# Side-chain preferences of a minibinder against RidA

The binder covered a surface of the enamine deaminase RidA, from Pseudomonadota, where loops rich in arginine and lysine flank a largely aromatic patch formed by helices and a strand. All structures and outcomes described here were computed, and none was measured experimentally.

Target sequence: MKVLQPPGWPRPKGYSNGIEARGRQVFVAGQIGWDATGTIVSDDFADQFEQVLKNTLAVLAEAGAGPEHVARMTGYITDRDAYLDAAPRLGPIWKALMGRHYPAMAFVVVAGLIEPAAQIEIETTAVVED

Starting binder sequence: ETIEEVLERMKEKLKREAKKAKSEKEVQKLADEFLEEAEEFLRENGADVEEYETFLQQLINEVLADVYGEYFGFHV

Co-folded model of the target and the binder:
Amino acid sequence: MKVLQPPGWPRPKGYSNGIEARGRQVFVAGQIGWDATGTIVSDDFADQFEQVLKNTLAVLAEAGAGPEHVARMTGYITDRDAYLDAAPRLGPIWKALMGRHYPAMAFVVVAGLIEPAAQIEIETTAVVED
Amino acid sequence: ETIEEVLERMKEKLKREAKKAKSEKEVQKLADEFLEEAEEFLRENGADVEEYETFLQQLINEVLADVYGEYFGFHV
């Protein structure tokens, strides 16, 4: 998997501008911050973010994939300020679960998520190289 | 000491310097200087700089994520 960075561009903060990969594609449905019983784990944004990553990694494991195979993530959040206020906690959570792997990412604010208590949903695409 | 261990030590130095920086422009400049120094170190030790490109980008990304306290911030 190759990190793409146009010459002279500012370096990204906790993501990659592009990922180039070839191999077996793994598509993970949008994950929200609920546990195996379908209960949202907390009203705290960072707690939901952590659970979203755990759920994502659990699905990836069924395909023999890990965090190092993640090429792209798209995050949908309901509250910009909750995301920004949580930012100091998100980095350590990411490092514990994803290590030094930073996929191509977009995070956007949406009007709402289908699950009313969900504050974040992440869609993930991974590639297991041949 | 391995090449990777030296690069880690250089990354920790970058992190300390970046935390003292007074602007985002200064942090980006420190990251550029780290990259130049790391590539020079790799060449001096007979390593293939292209082989380490992704690792160096990951080290820089870790520092910037920590320093800004803004994980997944799209402030581009």

The 76-residue binder met this surface with three helices and a C-terminal loop. Each round made substitutions in the template, the best design up to that point. Residues belong to the binder unless assigned to the target.

## Helix 3 and its surroundings

Round 1 changed Gln28 to Tyr, Gln58 to Met and Tyr68 to Phe, was predicted to be advantageous, and supplied the new template. In helix 3, Met58 kept the contact with target Arg100 and also reached target Tyr102, plausibly a good partner for a flexible nonpolar chain. In helix 2, Tyr28 traded a hydrogen bond to the backbone of target Arg11 for one to target Lys13, against which loop position 68 still rested.

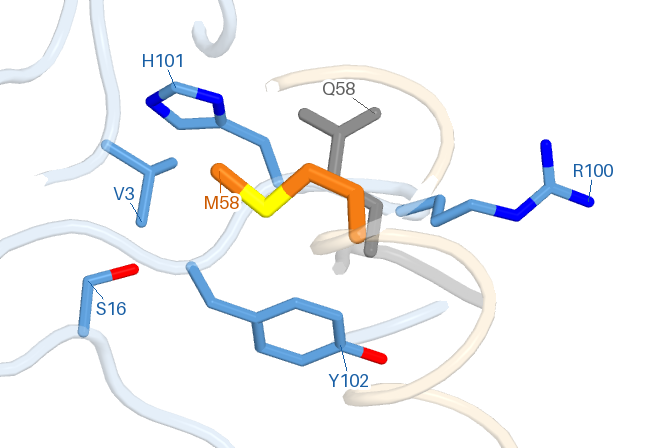
Gln58 to Met, with the old side chain in gray, the new in orange, and target residues including Arg100 and Tyr102 in blue. Throughout, dashed lines are the polar contacts of just the one model drawn; the description keeps to bonds found in a majority of the models.

In round 2, Gln57 to Glu was predicted to be damaging and was dropped. Gln57 had lain against target Val3, and the variant could not be placed reliably, leaving no contacts to explain the result.

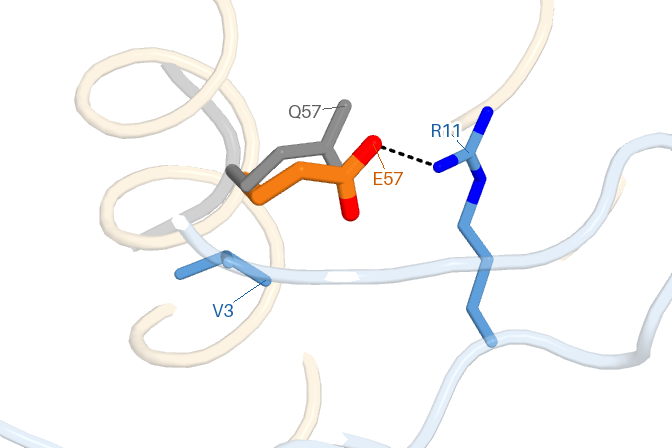
Gln57 to Glu beside target Val3 and Arg11.

Leu59 to Met, Ala65 to Val and Gly73 to Ala, combined in round 3, were predicted to be advantageous and were retained. Ala65 had only grazed target Lys13 and Gly14, whereas the larger valine reached target Tyr102, perhaps filling a gap. Met59 stayed against target Arg100, and Ala73 remained marginal. Elsewhere, Phe74 gained target Met105, while Glu70 lost its salt bridge to target Lys13. No single substitution could be credited.

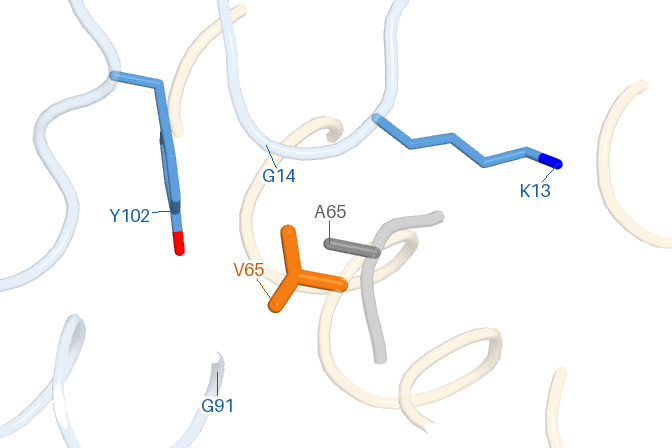
Ala65 to Val among target Lys13, Gly14, Gly91 and Tyr102.

Round 4 introduced Glu8 to Arg, Ala31 to Leu and Val76 to Ile, a set predicted to be severely damaging and discarded. Glu8, in helix 1, had formed a salt bridge with target Arg100, Ala31 had skimmed target Arg11, and Val76 had leaned on target Tyr15. No dependable binding mode emerged, so repulsion between Arg8 and target Arg100 was only a possible cause.

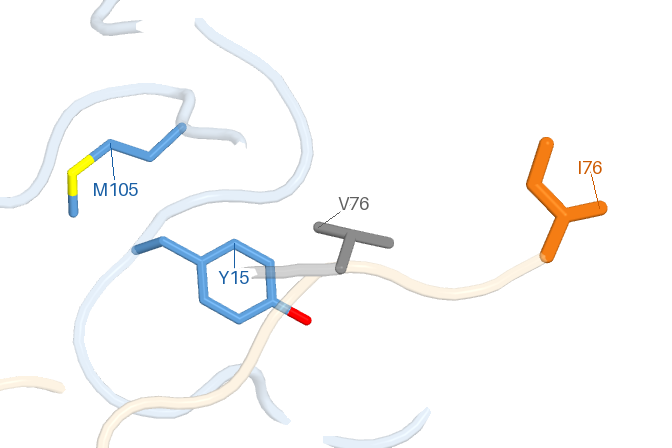
Val76 to Ile near target Tyr15 and Met105, with the variant overlaid on the earlier pose.

Round 5 combined Thr54 to Ser, Gln57 to Glu, Gly69 to Pro and Phe74 to Arg; predicted to be advantageous, it became the template. Ser54 kept a hydrogen bond to the backbone of target Val3 but lost that to target Met1. Glu57 turned a hydrogen bond with target Arg11 into a salt bridge. Pro69 settled against target Pro88, possibly stiffening the binder's loop. Phe74 had occupied the aromatic patch around target Phe49, Trp94 and Phe107, whereas Arg74 lay along target Tyr83 and Leu84. The set thus advanced despite surrendering those contacts and including the substitution rejected in round 2.

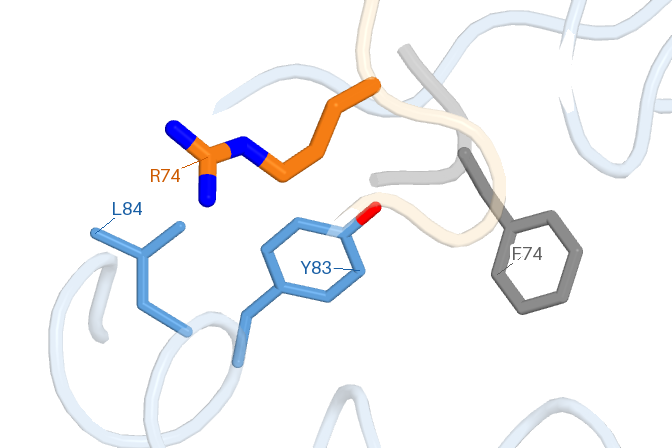
Phe74 to Arg near target Tyr83 and Leu84, with the old binder overlaid on the new pose.

Reverting Glu57 to Gln in round 6 was predicted to be tolerated, with no clear difference, so Glu57 stayed. Glutamine still touched target Val3 and replaced the salt bridge to target Arg11 with a hydrogen bond, suggesting that charge here mattered little in this template.

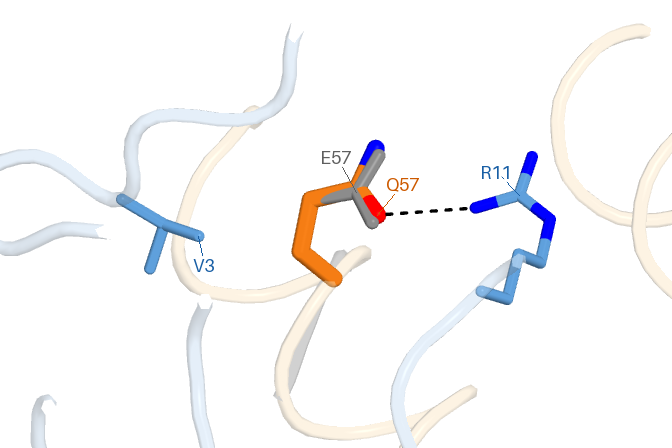
Glu57 to Gln beside target Val3 and Arg11.

Round 7, Asp66 to Glu, was predicted to be neutral and was not adopted. The longer side chain converted a glancing contact with target Lys95 into a salt bridge, whose benefit may have been offset by the cost of ordering and desolvating the pair.

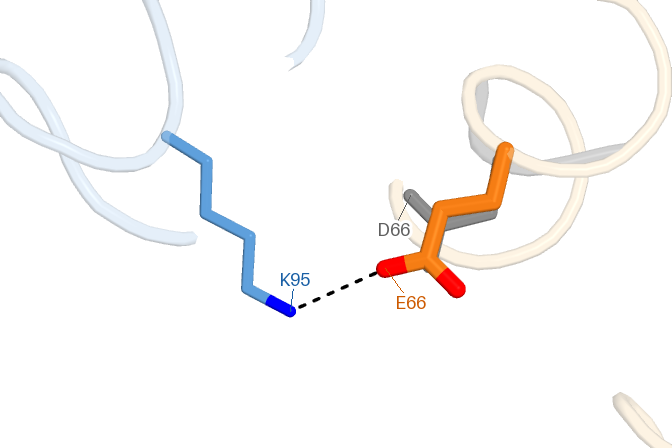
Asp66 to Glu beside target Lys95.

## The C-terminal loop and helices 1 and 2

In round 8, Pro69 to Met, Ala73 to Val and Arg74 to Lys were together predicted to be damaging, and the template stood. Pro69 had rested on target Pro88, and Arg74 on target Tyr83 and Leu84. Ala73 had by then acquired a backbone hydrogen bond with target Lys13 and a contact with target Phe107. All three replacements made only faint contacts, consistent with a loop that no longer fitted the surface.

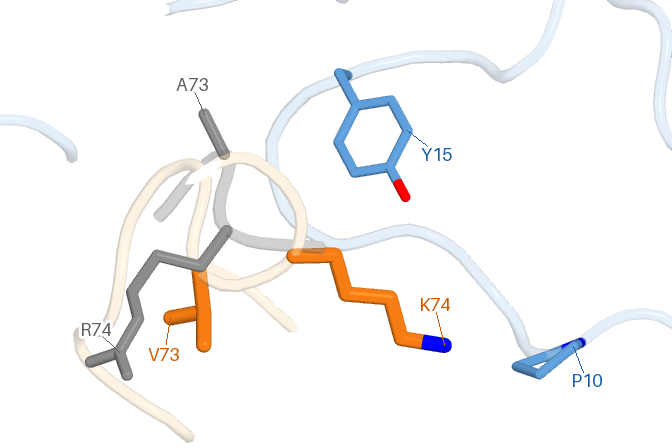
Ala73 to Val and Arg74 to Lys near target Pro10 and Tyr15, with the old binder overlaid on the new pose.

Round 9 changed Glu24 to Asp, Phe72 to Val and Ala73 to Asp, was predicted to be damaging, and was set aside. Phe72 had nestled among target Gly14, Phe49, Leu90, Gly91 and Trp94. Valine, probably too short to fill that space, merely brushed target Lys13 and Gly14. Neither aspartate held a stable contact, which cost the salt bridge from position 24 and the backbone bond from position 73, both to target Lys13.

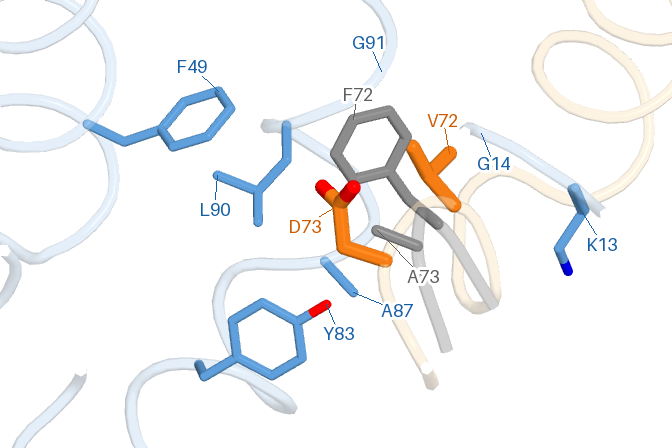
Phe72 to Val and Ala73 to Asp among target Lys13, Phe49, Tyr83 and Leu90.

Glu8 to Arg, Ala31 to Tyr and Glu57 to Gln, in round 10, were predicted to be severely damaging and were rejected. The template's glutamates had paired with target Arg100 and Arg11, the latter also near Ala31, but the variant's placement was uncertain. Because Gln57 alone had been tolerated, suspicion fell on the charge reversal at position 8 or the bulk at position 31, features shared with round 4.

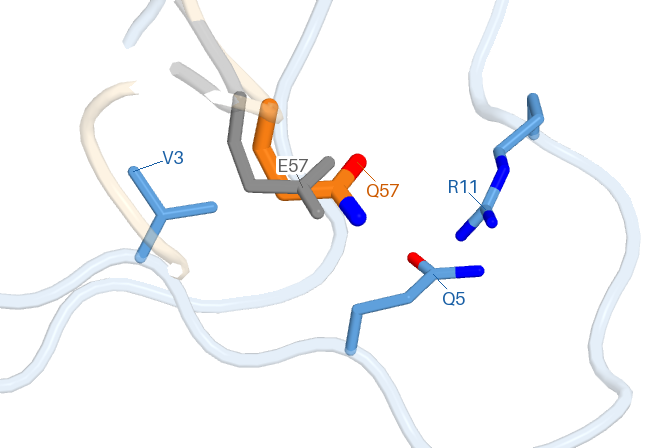
Glu57 to Gln near target Val3, Gln5 and Arg11.

Round 11 changed Tyr71 to Asp, which was predicted to be advantageous and was carried forward. Tyrosine had scarcely met target Lys13, whereas aspartate lay against it and formed a salt bridge, probably securing the loop through complementary charge. Val76 also gained contacts with target Tyr15 and Met105, although His75 lost a hydrogen bond to the latter's backbone.

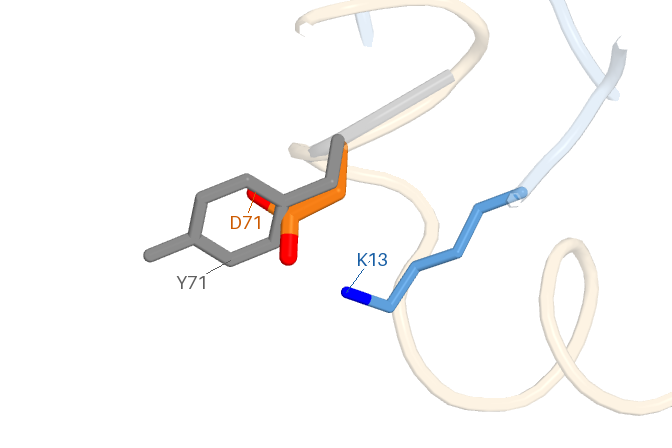
Tyr71 to Asp beside target Lys13.

For round 12, Phe55 to Tyr, Phe72 to Leu and His75 to Gln, the predicted effect was damaging, and none was kept. Leu72 preserved the backbone hydrogen bond to target Tyr83 and the contact with target Leu90, but no longer reached target Phe49 or Trp94. Loss of the ring seemed the likeliest cause, since position 55 remained peripheral and Gln75 added a hydrogen bond to target Tyr15.

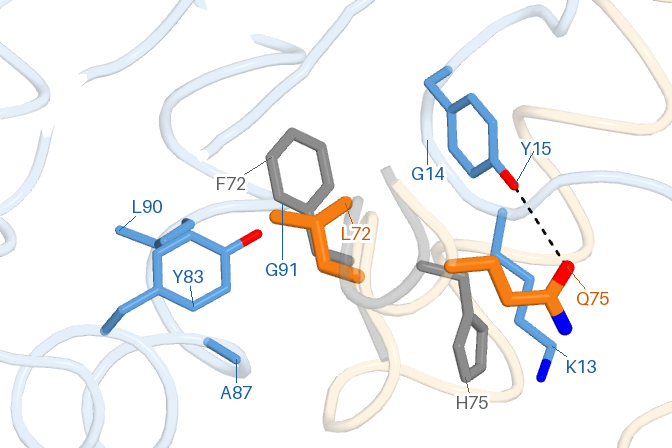
Phe72 to Leu and His75 to Gln among target Tyr15, Tyr83 and Leu90.

## The target's basic rim and aromatic patch

Round 13 brought Ala31 to Glu, Leu35 to Val and Asp66 to Glu, which were predicted to be advantageous and entered the template. Glu31 and Glu66 turned slight contacts into salt bridges with target Arg11 and Lys95, respectively, while Val35 stayed at the fringe of target Arg11. Glu24 and Tyr28 lost their polar links to target Lys13. As Glu66 alone had been neutral, Glu31 was a plausible contributor, though it was not isolated.

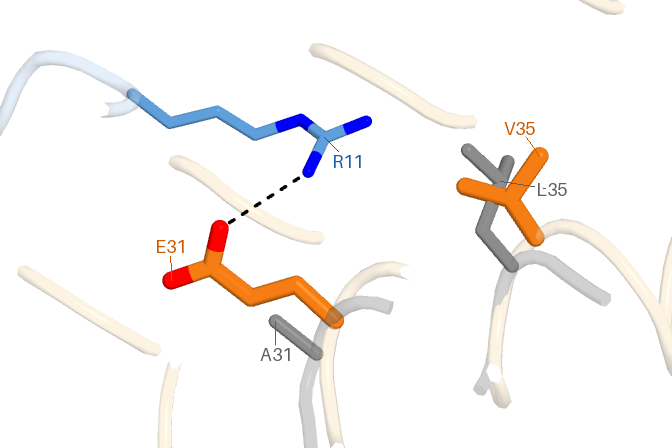
Ala31 to Glu and Leu35 to Val beside target Arg11.

In round 14, Pro69 to Arg was predicted to be severely damaging, so proline remained. It had rested on target Pro88, and the variant had no trustworthy placement. Arginine may have loosened the loop while adding positive charge near an already basic surface.

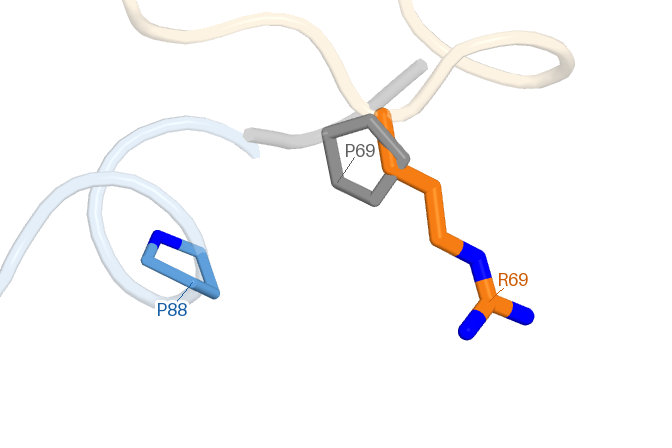
Pro69 to Arg beside target Pro88.

Asp32 to Tyr, Leu64 to Gln and Phe72 to Leu made up round 15, which was predicted to be severely damaging and was discarded. Target Arg11 lost both its salt bridge with Asp32 and its nonpolar contact with Leu64, and Leu72 again fell short of target Phe49 and Trp94. The salt bridge from Asp71 to target Lys13 also disappeared. Disturbing rim and patch together could explain the size of the setback.

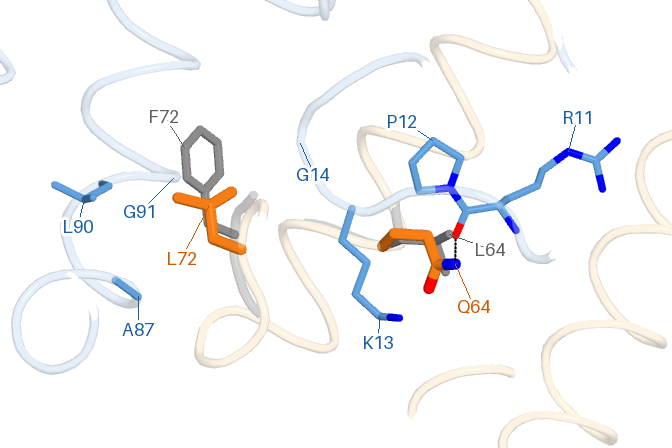
Phe72 to Leu and Leu64 to Gln among target Arg11, Lys13 and Leu90.

Round 16 changed Glu62 to Gly, Glu66 to Gln and Glu70 to Leu; the set was predicted to be damaging and left the template unchanged. Glu62 had bridged target Lys95 and Arg100, which glycine, also a poor helix former, could not do. Gln66 gave up its own pairing with target Lys95. A new contact between Leu70 and target Pro88 apparently did not compensate.

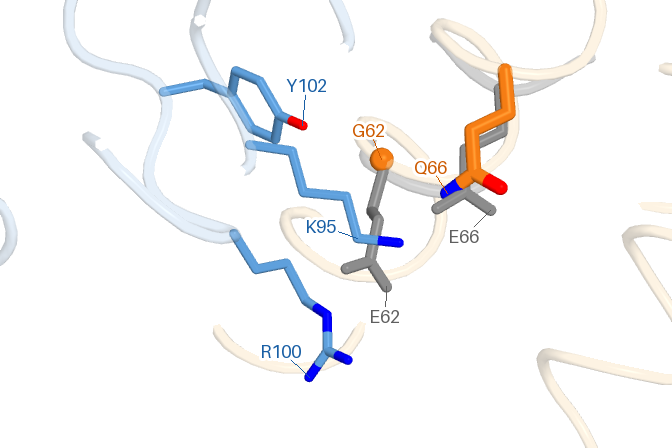
Glu62 to Gly and Glu66 to Gln near target Lys95, Arg100 and Tyr102.

Ala73 to Glu, in round 17, was predicted to be damaging and was not retained. Glutamate kept the backbone bond with target Lys13 and touched target Tyr15 and Met105 as well as Phe107, but the backbone hydrogen bond to target Tyr83 was lost. Placing a carboxylate in largely nonpolar surroundings may have cost more than the added contact returned.

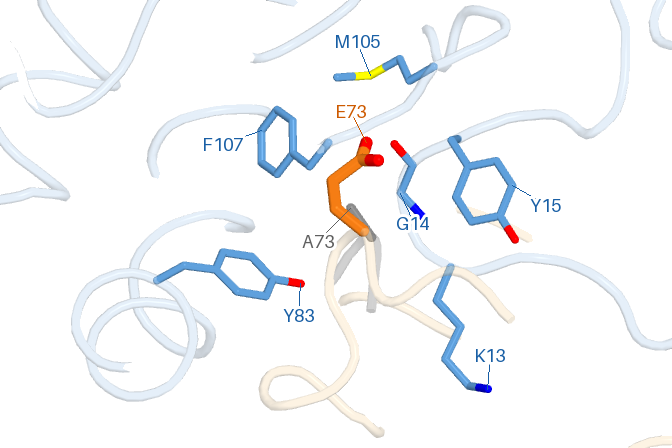
Ala73 to Glu among target Lys13, Tyr15, Tyr83, Met105 and Phe107.

## The whole interface

The best design was the template from round 13, which accumulated the substitutions of rounds 1, 3, 5, 11 and 13. It was predicted to be far better than the start, with a confidently modelled interface.

Final binder sequence: ETIEEVLERMKEKLKREAKKAKSEKEVYKLEDEFVEEAEEFLRENGADVEEYESFLEMMINEVLVEVFPEDFARHV

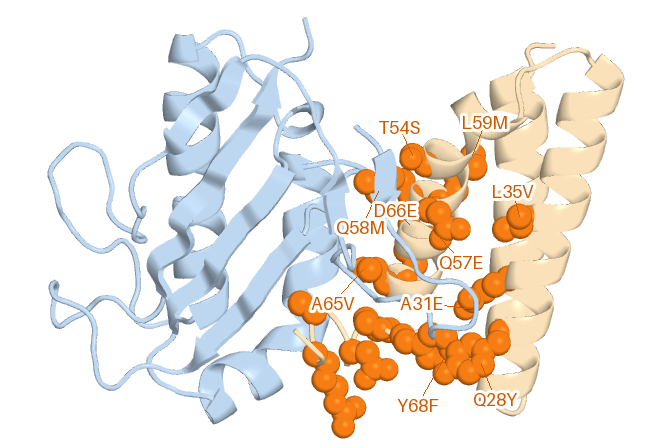
The final complex, with the target in pale blue, the binder in pale orange, and side chains that differ from the start as orange spheres.

Along the target's basic rim, the predictions favored acidic partners: Glu31 and Asp32 for target Arg11, Asp71 for target Lys13, Glu8 for target Arg100, and Glu62 for target Lys95 and Arg100. Of these, only Asp71 was tested alone, and salt bridges from positions 57 and 66 brought no clear gain by themselves. Helix 3 added nonpolar contacts through Met58, Leu64 and Val65, while Asn61, never varied, bonded to the backbone of target Gly14 and Tyr15.

In the binder's loop, the predictions favored proline at 69, a phenylalanine ring at 72 reaching target Phe49 and Trp94, and a small, uncharged alanine at 73. They argued against arginine at 69 and glutamate at 73 and, from combined substitutions only, against smaller aliphatic residues at 72, removal of the acids at 32 and 62, and arginine at 8 together with a bulky residue at 31.